# Mutating a minibinder against a Marinoscillum YhcH/YjgK/YiaL family protein

The target was a YhcH/YjgK/YiaL family protein from Marinoscillum: MIIDQLANCERYYALGERFQKGFEHLLSTDFSQVAPGKYELDGDRLKVAVQEYESKQEADCKIEAHQRYADIQFIYAGEEMMGIDTLRDQQPTVPYNSEKDVYFFGKYDYKIKVTAGMFTVFFPQDIHMPGLSLGVASNVKKVVVKVLL

The starting minibinder: RTAAEKLEEFLYQEEGFLKYLKEEGGSLSPTEKRRLVNEMADWKEDFKEDYAKQAAKEAAAAQ

The predicted pose of the binder on its target:
């Protein structure tokens, strides 16, 4: 996984052209002017979800991973905790769903704090539980770029 | 996928969930168990909606 400030994203352009295009979109877009919704930058190869929500208590969060897409999760406003683990031999709680590119897990080992102006990158081995509150629910505006691998 | 294929996938996924509970459930904290219950409830509700939409499409196409 990666965690960094959006201002530093150029160091990750070497991951591939779709990653670079995704980061350039994050740099060049004023998300205060973008409504929540789903957008396509390059069909199914590069998708953007703009989300607004309240952060949740742990029991309302989902521990997930993906197989076809990497996530760039950019916090535009607010903050959240994310649960983190590395996929090894863990048994998923719900088997992989190829239509939604998702499966779920029962545990995570680490928490990270992600604040406005920061992003994470999750590859298929990166188990993540996003959207966790810091204790009290608070508003988050997040941009998720789905990069087809 | 047909409605029948969606149901078969659901039953396969439910079997996986029950296996997880049997094998790992004793090691879960109360919070982890609650998260798992909430995940299952959400997933079953998503399946019901998805299945009903596909079954309706197939019924309409058969006429």
């Amino acid at each position: 996984m990666i965690i960094d400030q959006l201002a530093n994203c150029e160091r990750y352009y070497a991951l591939g052209e779709r990653f670079q295009k995704g980061f350039e979109h994050l740099l060049s877009t004023d998300f205060s002017q973008v409504a929540p919704g789903k957008y396509e930058l390059d069909g199914d190869r590069l998708k953007v979800a703009v989300q607004e929500y309240e952060s949740k208590q742990e029991a309302d969060c989902k521990i997930e991973a993906h197989q076809r897409y990497a996530d760039i999760q950019f916090i535009y406003a607010g903050e959240e905790m994310m649960g983190i683990d590395t996929l090894r031999d863990q048994q998923p709680t719900v088997p992989y769903n190829s239509e939604k590119d998702v499966y779920f897990f029962g545990k995570y080992d680490y928490k990270i704090k992600v604040t406005a102006g920061m992003f994470t990158v999750f590859f298929p081995q990166d188990i993540h539980m996003p959207g966790l509150s810091l204790g009290v629910a608070s508003n988050v505006k997040k941009v998720v770029v789905k990069v087809l691998l | 996928r047909t409605a029948a294929e969606k149901l078969e996938e659901f039953l396969y996924q439910e079997e996986g969930f029950l296996k997880y509970l049997k094998e790992e459930g004793g090691s879960l904290s109360p919070t982890e168990k609650r998260r798992l219950v909430n995940e299952m409830a959400d997933w079953k509700e998503d399946f019901k909606e998805d299945y009903a939409k596909q079954a309706a499409k197939e019924a309409a196409a058969a006429q």

Nothing here was measured: every structure and outcome is a computed prediction.

Candidate 1. The first mutation was arginine 35 to threonine, in the binder's second helix. The arginine formed a salt bridge with target Glu58, hydrogen-bonded to the Gly106 backbone and lay against Ala59, Cys61 and Ile63. Following the mutation, predicted binding was reduced, and the starting design remained the current lead. No reliable bound arrangement emerged, probably because short, neutral threonine could supply neither the reach nor the charge.

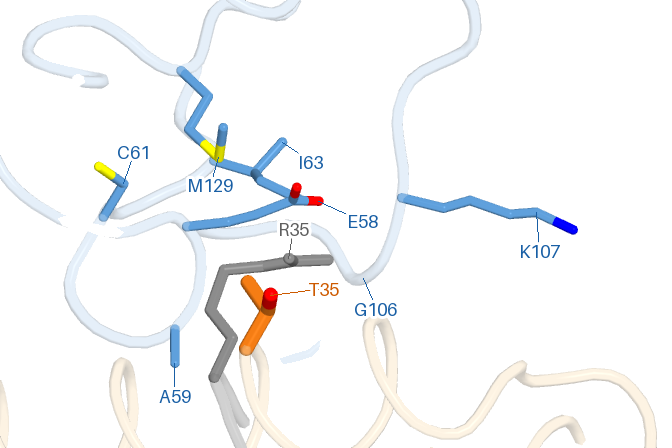
Arginine 35 (gray) to threonine (orange), with target residues in blue, including Glu58, Ile63 and Gly106. These views use one predicted model apiece and draw its polar contacts as dashes; some don't hold up in repeat predictions, and the text doesn't count them.

Candidate 2. Leucine 28 to serine, in the binder's connecting loop, came with glutamate 39 to tyrosine in the second helix. The leucine touched target Lys107, while the glutamate hydrogen-bonded to Thr93 and rested on Phe104. The pair had essentially no effect on predicted binding and was not kept. Ser28 made no lasting contact, while Tyr39 bonded to the target backbone at Ile63 and Phe105. The binder shifted and shed some first-helix contacts, so gains and losses may have cancelled.

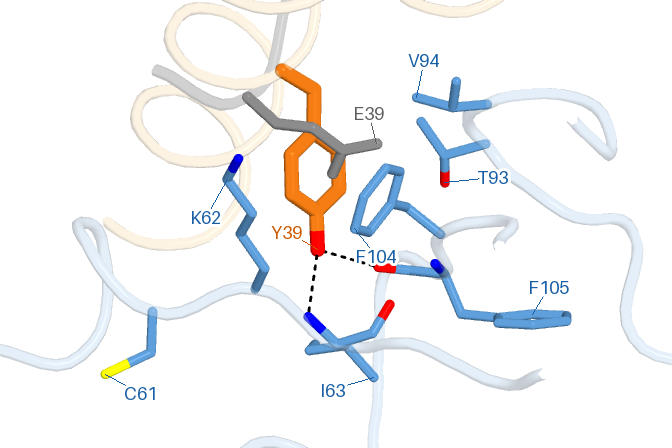
Glutamate 39 to tyrosine, with target Ile63, Thr93, Phe104 and Phe105.

Candidate 3. Leucine 36 to alanine shortened a second-helix side chain that leaned on target Thr93. The alanine form was predicted to grip the target far more tightly and became the current lead. Ala36 only grazed Thr93, but binder Arg1 and Glu9 gained hydrogen bonds to target Ser98, and Glu9 also to Asn97. Removing bulk may have let the binder settle into a better position.

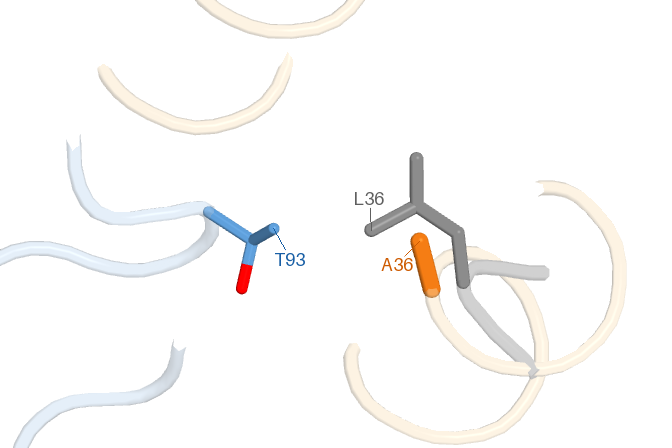
Leucine 36 to alanine, beside target Thr93.

Candidate 4. Arginine 1 to lysine changed the binder's first residue, which hydrogen-bonded to target Ser98 and touched Glu99. The modelled interface was plausibly as stable as before, and the current lead stood. Lysine kept the Ser98 bond without the Glu99 contact, suggesting that either long, positive side chain could serve.

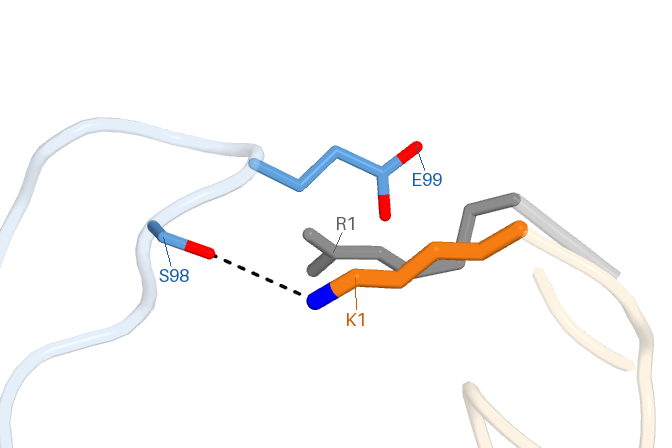
Arginine 1 to lysine, with target Ser98 and Glu99.

Candidate 5. Glutamine 13 to leucine altered a first-helix residue that lay along target Val94, Pro95 and Asn97, hydrogen-bonding to the last. Following this mutation, computed binding was sharply reduced, and the binder could not be placed with confidence. Leucine's side chain cannot form hydrogen bonds, and its branched shape may also have fitted poorly.

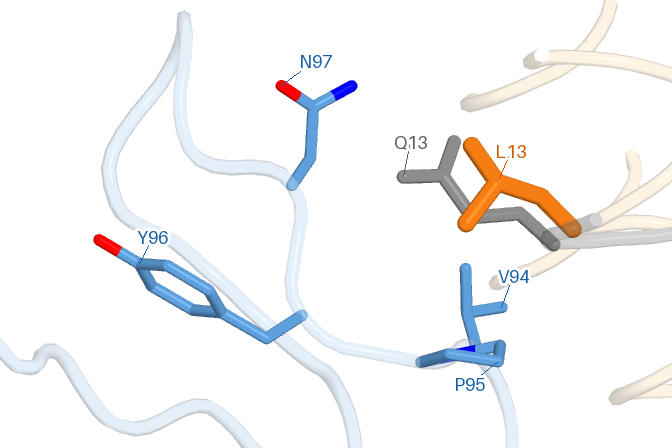
Glutamine 13 to leucine, with target Val94, Pro95 and Asn97.

Candidate 6. Glutamine 13 to tyrosine was paired with tryptophan 43 to phenylalanine. The glutamine bonded to target Asn97, and the second-helix tryptophan spread across Val94, Asn97, Lys100, Val102 and Phe104. Together the mutations greatly weakened predicted binding, leaving no dependable complex. A bulkier residue at 13 or a smaller ring at 43 could have been responsible.

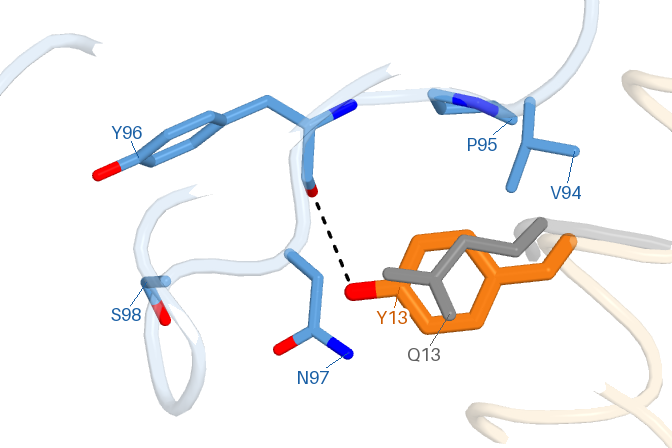
Glutamine 13 to tyrosine, along target Val94 through Ser98.

Candidate 7. Phenylalanine 17 to asparagine and glutamate 24 to aspartate both fell in the first helix. The phenylalanine sat against target Thr93, their backbones hydrogen-bonded, and the glutamate just brushed Gln91. This form was expected to grip the target far less tightly. Its placement was uncertain; losing the ring may have mattered, and both new residues tend to favor helices less.

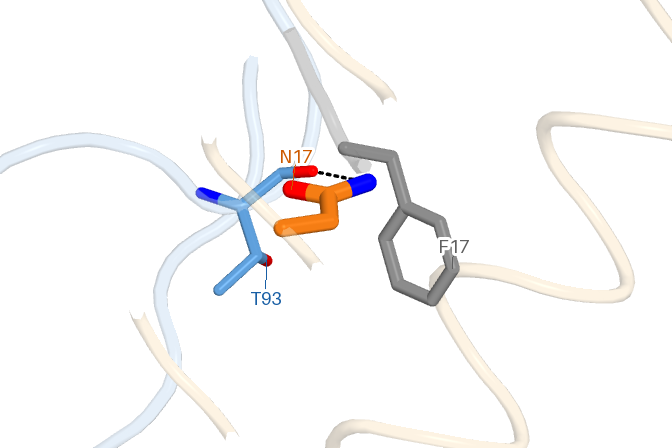
Phenylalanine 17 to asparagine, beside target Thr93.

Candidate 8. Phenylalanine 17 to tyrosine added a hydroxyl to the same ring beside target Thr93. The modelled interface was plausibly less stable. Tyr17 only skimmed target Thr93, Val94 and Pro95, and the backbone hydrogen bond was gone, suggesting that the hydroxyl nudged the helix out of position.

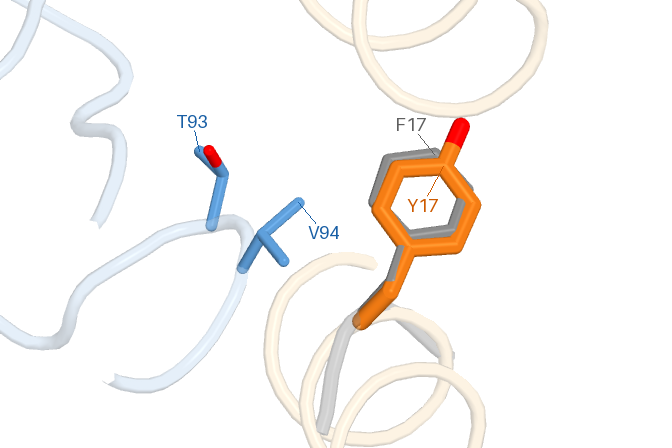
Phenylalanine 17 to tyrosine, with target Thr93 and Val94.

Candidate 9. Glutamate 23 to tyrosine and glutamate 24 to glutamine changed first-helix neighbors. The former hydrogen-bonded to target Gln91, which the latter scarcely reached. Following these mutations, predicted binding fell steeply, with no trustworthy bound structure. Disturbing the Gln91 bond or removing the negative charges might explain it.

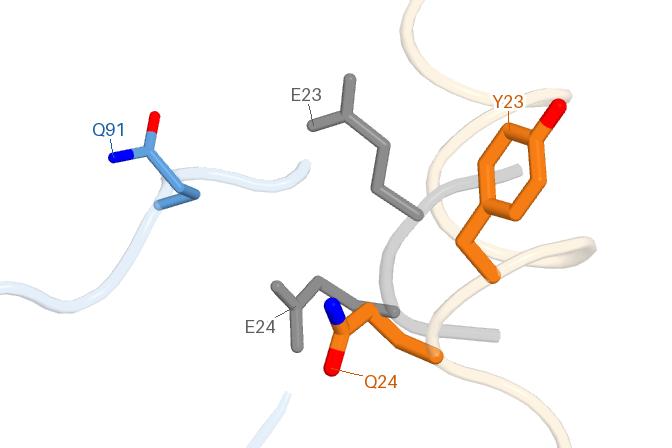
Glutamate 23 to tyrosine and glutamate 24 to glutamine, near target Gln91.

Candidate 10. Glutamate 24 to leucine was combined with methionine 40 to glutamate in the second helix. The old residues made only glancing contact with target Gln91 and Val94, respectively. The combination severely weakened computed binding and left the binder's position unresolved. Such faint contacts did not explain the loss, though a charge near hydrophobic Val94 could have been costly.

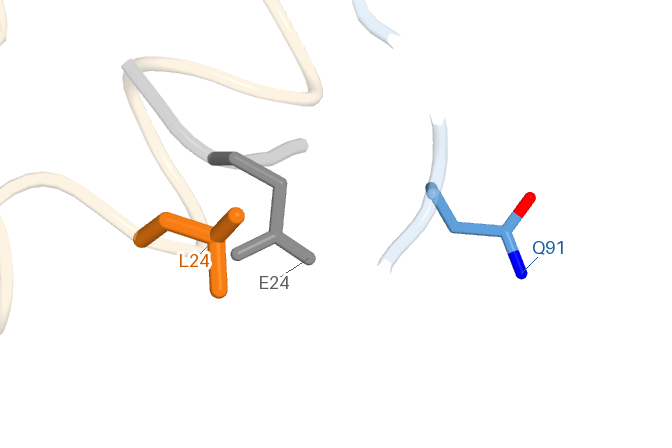
Glutamate 24 to leucine, near target Gln91.

Candidate 11. Glycine 16 to glutamine, in the first helix, accompanied tryptophan 43 to phenylalanine. The glycine lightly touched target Thr93 and Pro95, while the tryptophan covered the patch around Val94 and Phe104. This form was predicted to hold the target much less tightly, and no convincing complex emerged. There may have been little room for a side chain at 16, but neither mutation was tested alone.

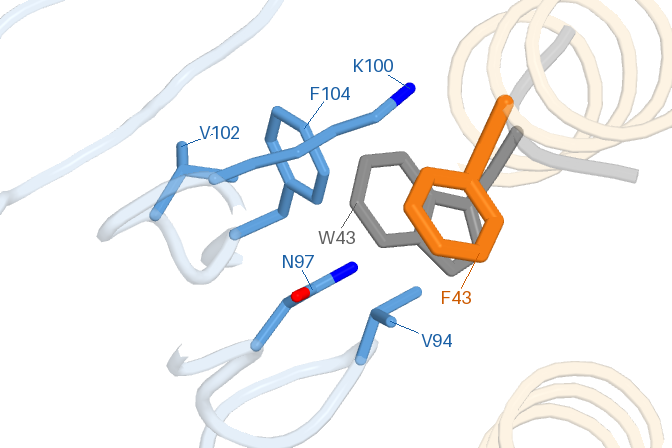
Tryptophan 43 to phenylalanine, with target Val94, Val102 and Phe104.

Candidate 12. Glutamate 39 to methionine replaced the binder's acidic contact with target Thr93 and Phe104. The predicted interface was plausibly about as stable, and the mutation was not kept. Methionine nestled against target Lys62, Val94 and Phe104, perhaps making up in nonpolar contact for the lost hydrogen bond.

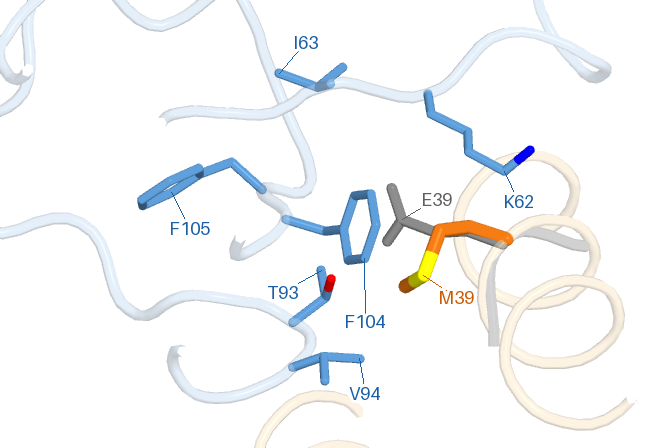
Glutamate 39 to methionine, with target Lys62, Val94 and Phe104.

Candidate 13. Arginine 35 to tryptophan replaced the binder's salt-bridge partner for target Glu58, which by now also touched Met129. Following the mutation, predicted binding was greatly reduced, with no reliable placement. Like threonine, tryptophan lacks arginine's flexible stem and charged tip, so size alone apparently could not substitute.

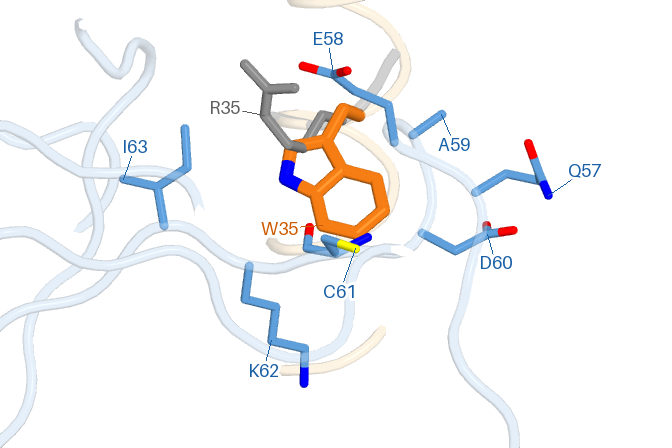
Arginine 35 to tryptophan, overlaid on the earlier design's pose, with target Gln57 through Ile63.

Candidate 14. Glutamate 39 to glutamine swapped acid for amide where the binder met target Thr93 and Phe104. The mutation improved predicted binding, and this candidate became the current lead. Gln39 kept the Thr93 hydrogen bond, touched target Lys62 and bonded to the backbone at Ile63 and Phe105. Unlike glutamate, an amide can both donate and accept hydrogen bonds, which probably suited this backbone. Tyrosine had made similar bonds but had given up the one to Thr93.

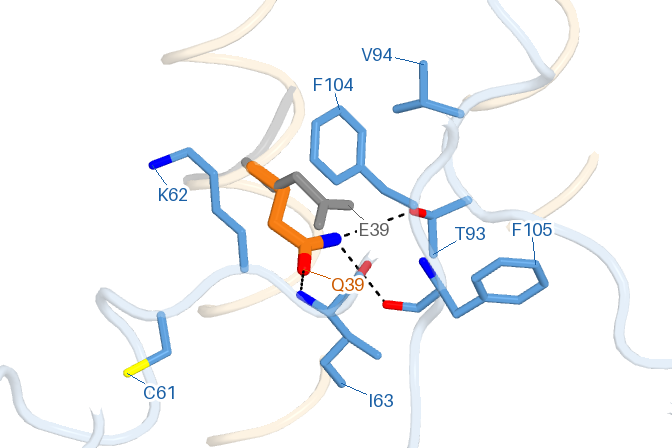
Glutamate 39 to glutamine, with target Lys62, Ile63, Thr93 and Phe105.

Candidate 15. Glutamine 13 to tyrosine and tryptophan 43 to phenylalanine were applied to the new lead. The glutamine lay along target Val94, Pro95 and Asn97, and the tryptophan still covered its broad patch. The modelled interface was plausibly far less stable. Tyr13 kept the same neighbors, but Phe43 reached only Val94, and binder Arg1 and Lys6 lost their bonds to target Ser98 and Glu99. The pair seemingly loosened that end of the interface.

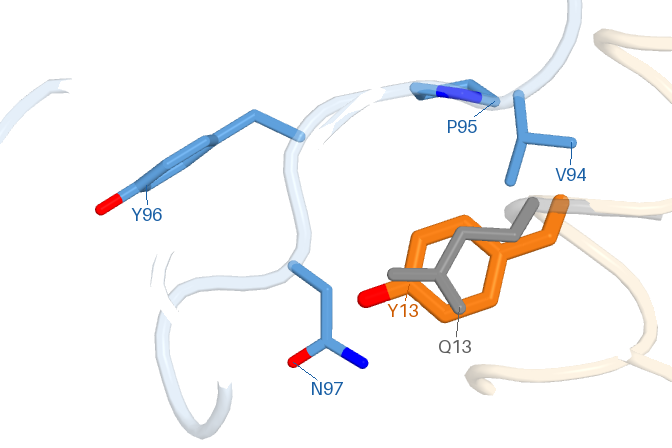
Glutamine 13 to tyrosine, with target Val94 through Asn97.

Candidate 16. Glycine 16 to asparagine came with arginine 35 to methionine. The glycine grazed target Thr93 and Pro95, while the arginine linked Glu58 and the Gly106 backbone. The mutations greatly weakened expected binding and gave no credible bound arrangement. Losing the salt bridge would fit the earlier results at 35, though crowding at 16 may have contributed.

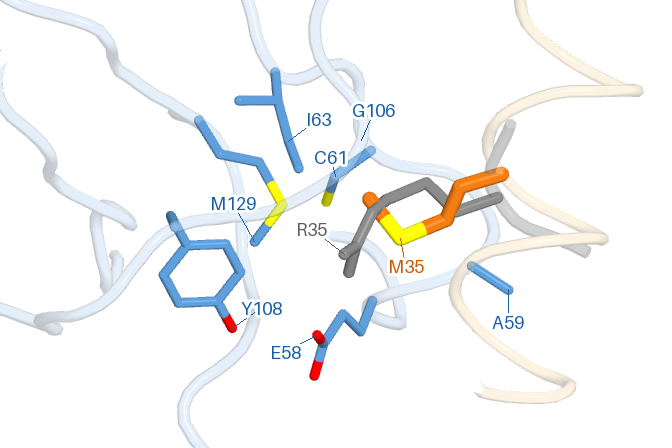
Arginine 35 to methionine, with target Glu58, Gly106, Tyr108 and Met129.

Candidate 17. Alanine 36 to leucine restored the starting residue where alanine hardly reached target Thr93. The leucine form was predicted to grip far less tightly. Leu36 pressed on Thr93 again, and despite some gains elsewhere, binder Glu9 and Gln13 lost touch with target Asn97, and Glu23 lost its bond to Gln91. Bulk here again seemed to change how the whole binder sat.

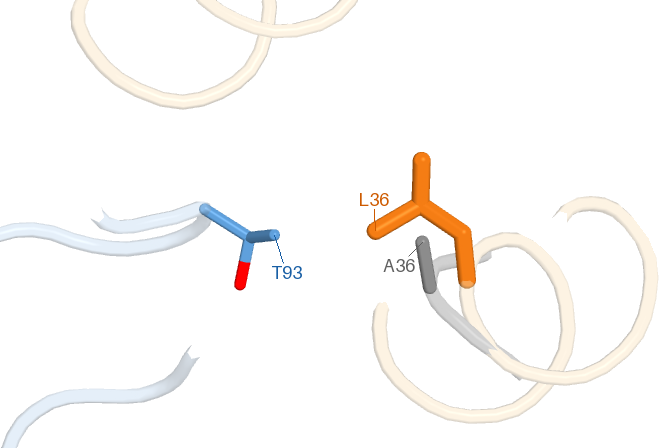
Alanine 36 to leucine, beside target Thr93.

Candidate 18. Glutamate 9 to glutamine, in the first helix, was paired with tryptophan 43 to valine. The glutamate touched target Asn97 and bonded to the Ser98 backbone; the tryptophan spanned Val94, Asn97, Lys100, Val102 and Phe104. The modelled interface was plausibly more stable, making this the current lead. Gln9 and Gln13 bonded to the target backbone at Tyr96 and Pro95, respectively, and Val43 retained Val94 and Phe104, although binder Phe17 left Thr93. The helices may have reseated favorably, but neither mutation could be credited alone.

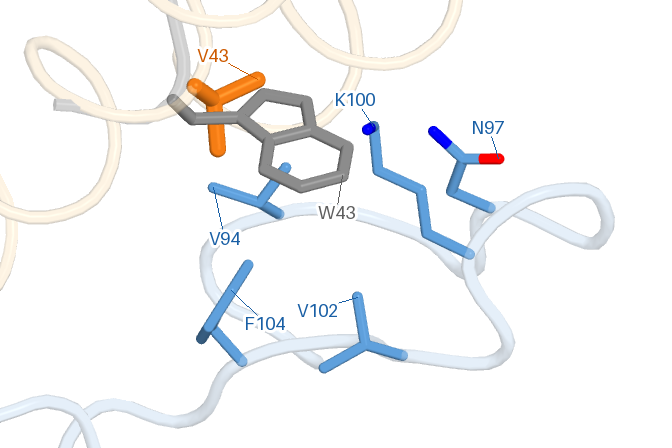
Tryptophan 43 to valine, with target Val94, Asn97, Lys100, Val102 and Phe104.

Candidate 19. Glutamate 32 to tryptophan changed a second-helix residue lying against target Lys107. Following the mutation, predicted binding was much reduced, and the binder found no well-defined position. A large neutral ring probably suited the lysine's surroundings less than an acid did.

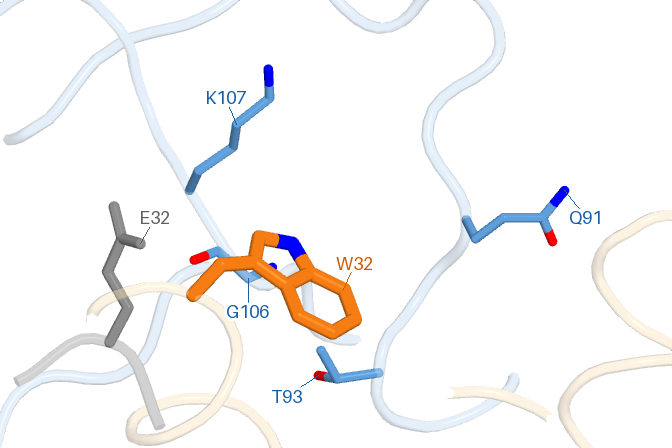
Glutamate 32 to tryptophan, with target Gln91, Thr93, Gly106 and Lys107.

The best design overall was candidate 18, which carried glutamate 9 to glutamine, leucine 36 to alanine, glutamate 39 to glutamine and tryptophan 43 to valine. It was predicted to bind far better than the start, with a confidently modelled interface.

Its sequence: RTAAEKLEQFLYQEEGFLKYLKEEGGSLSPTEKRRAVNQMADVKEDFKEDYAKQAAKEAAAAQ

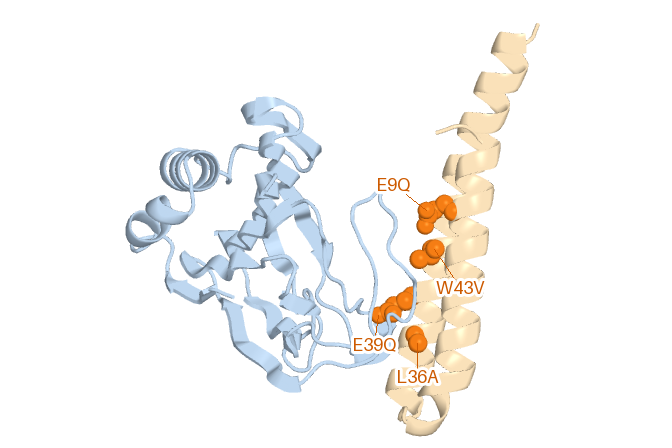
The final complex, with the target pale blue, the binder pale orange and side chains that differ from the start as orange spheres.

Against this target, the predictions favored a second helix with arginine at 35 to reach target Glu58 and Gly106, a small residue at 36 beside Thr93, and glutamine at 39 to bond with Thr93 and the backbone of Ile63 and Phe105. On the first helix they favored glutamine at 13, along target Val94 and Pro95, and phenylalanine over tyrosine at 17. An acid at binder position 32 suited target Lys107. Glutamine at 9 and valine at 43 were favored as a pair, so a large ring at 43 was not essential.

The predictions argued against leucine at 13 or 36, tryptophan at 32 and neutral replacements for Arg35. Mutations at binder Gly16, Glu23, Glu24 and Met40, like tyrosine at 13 and phenylalanine at 43, appeared only in unfavorable pairs, so they called for caution, although their individual effects remained unknown.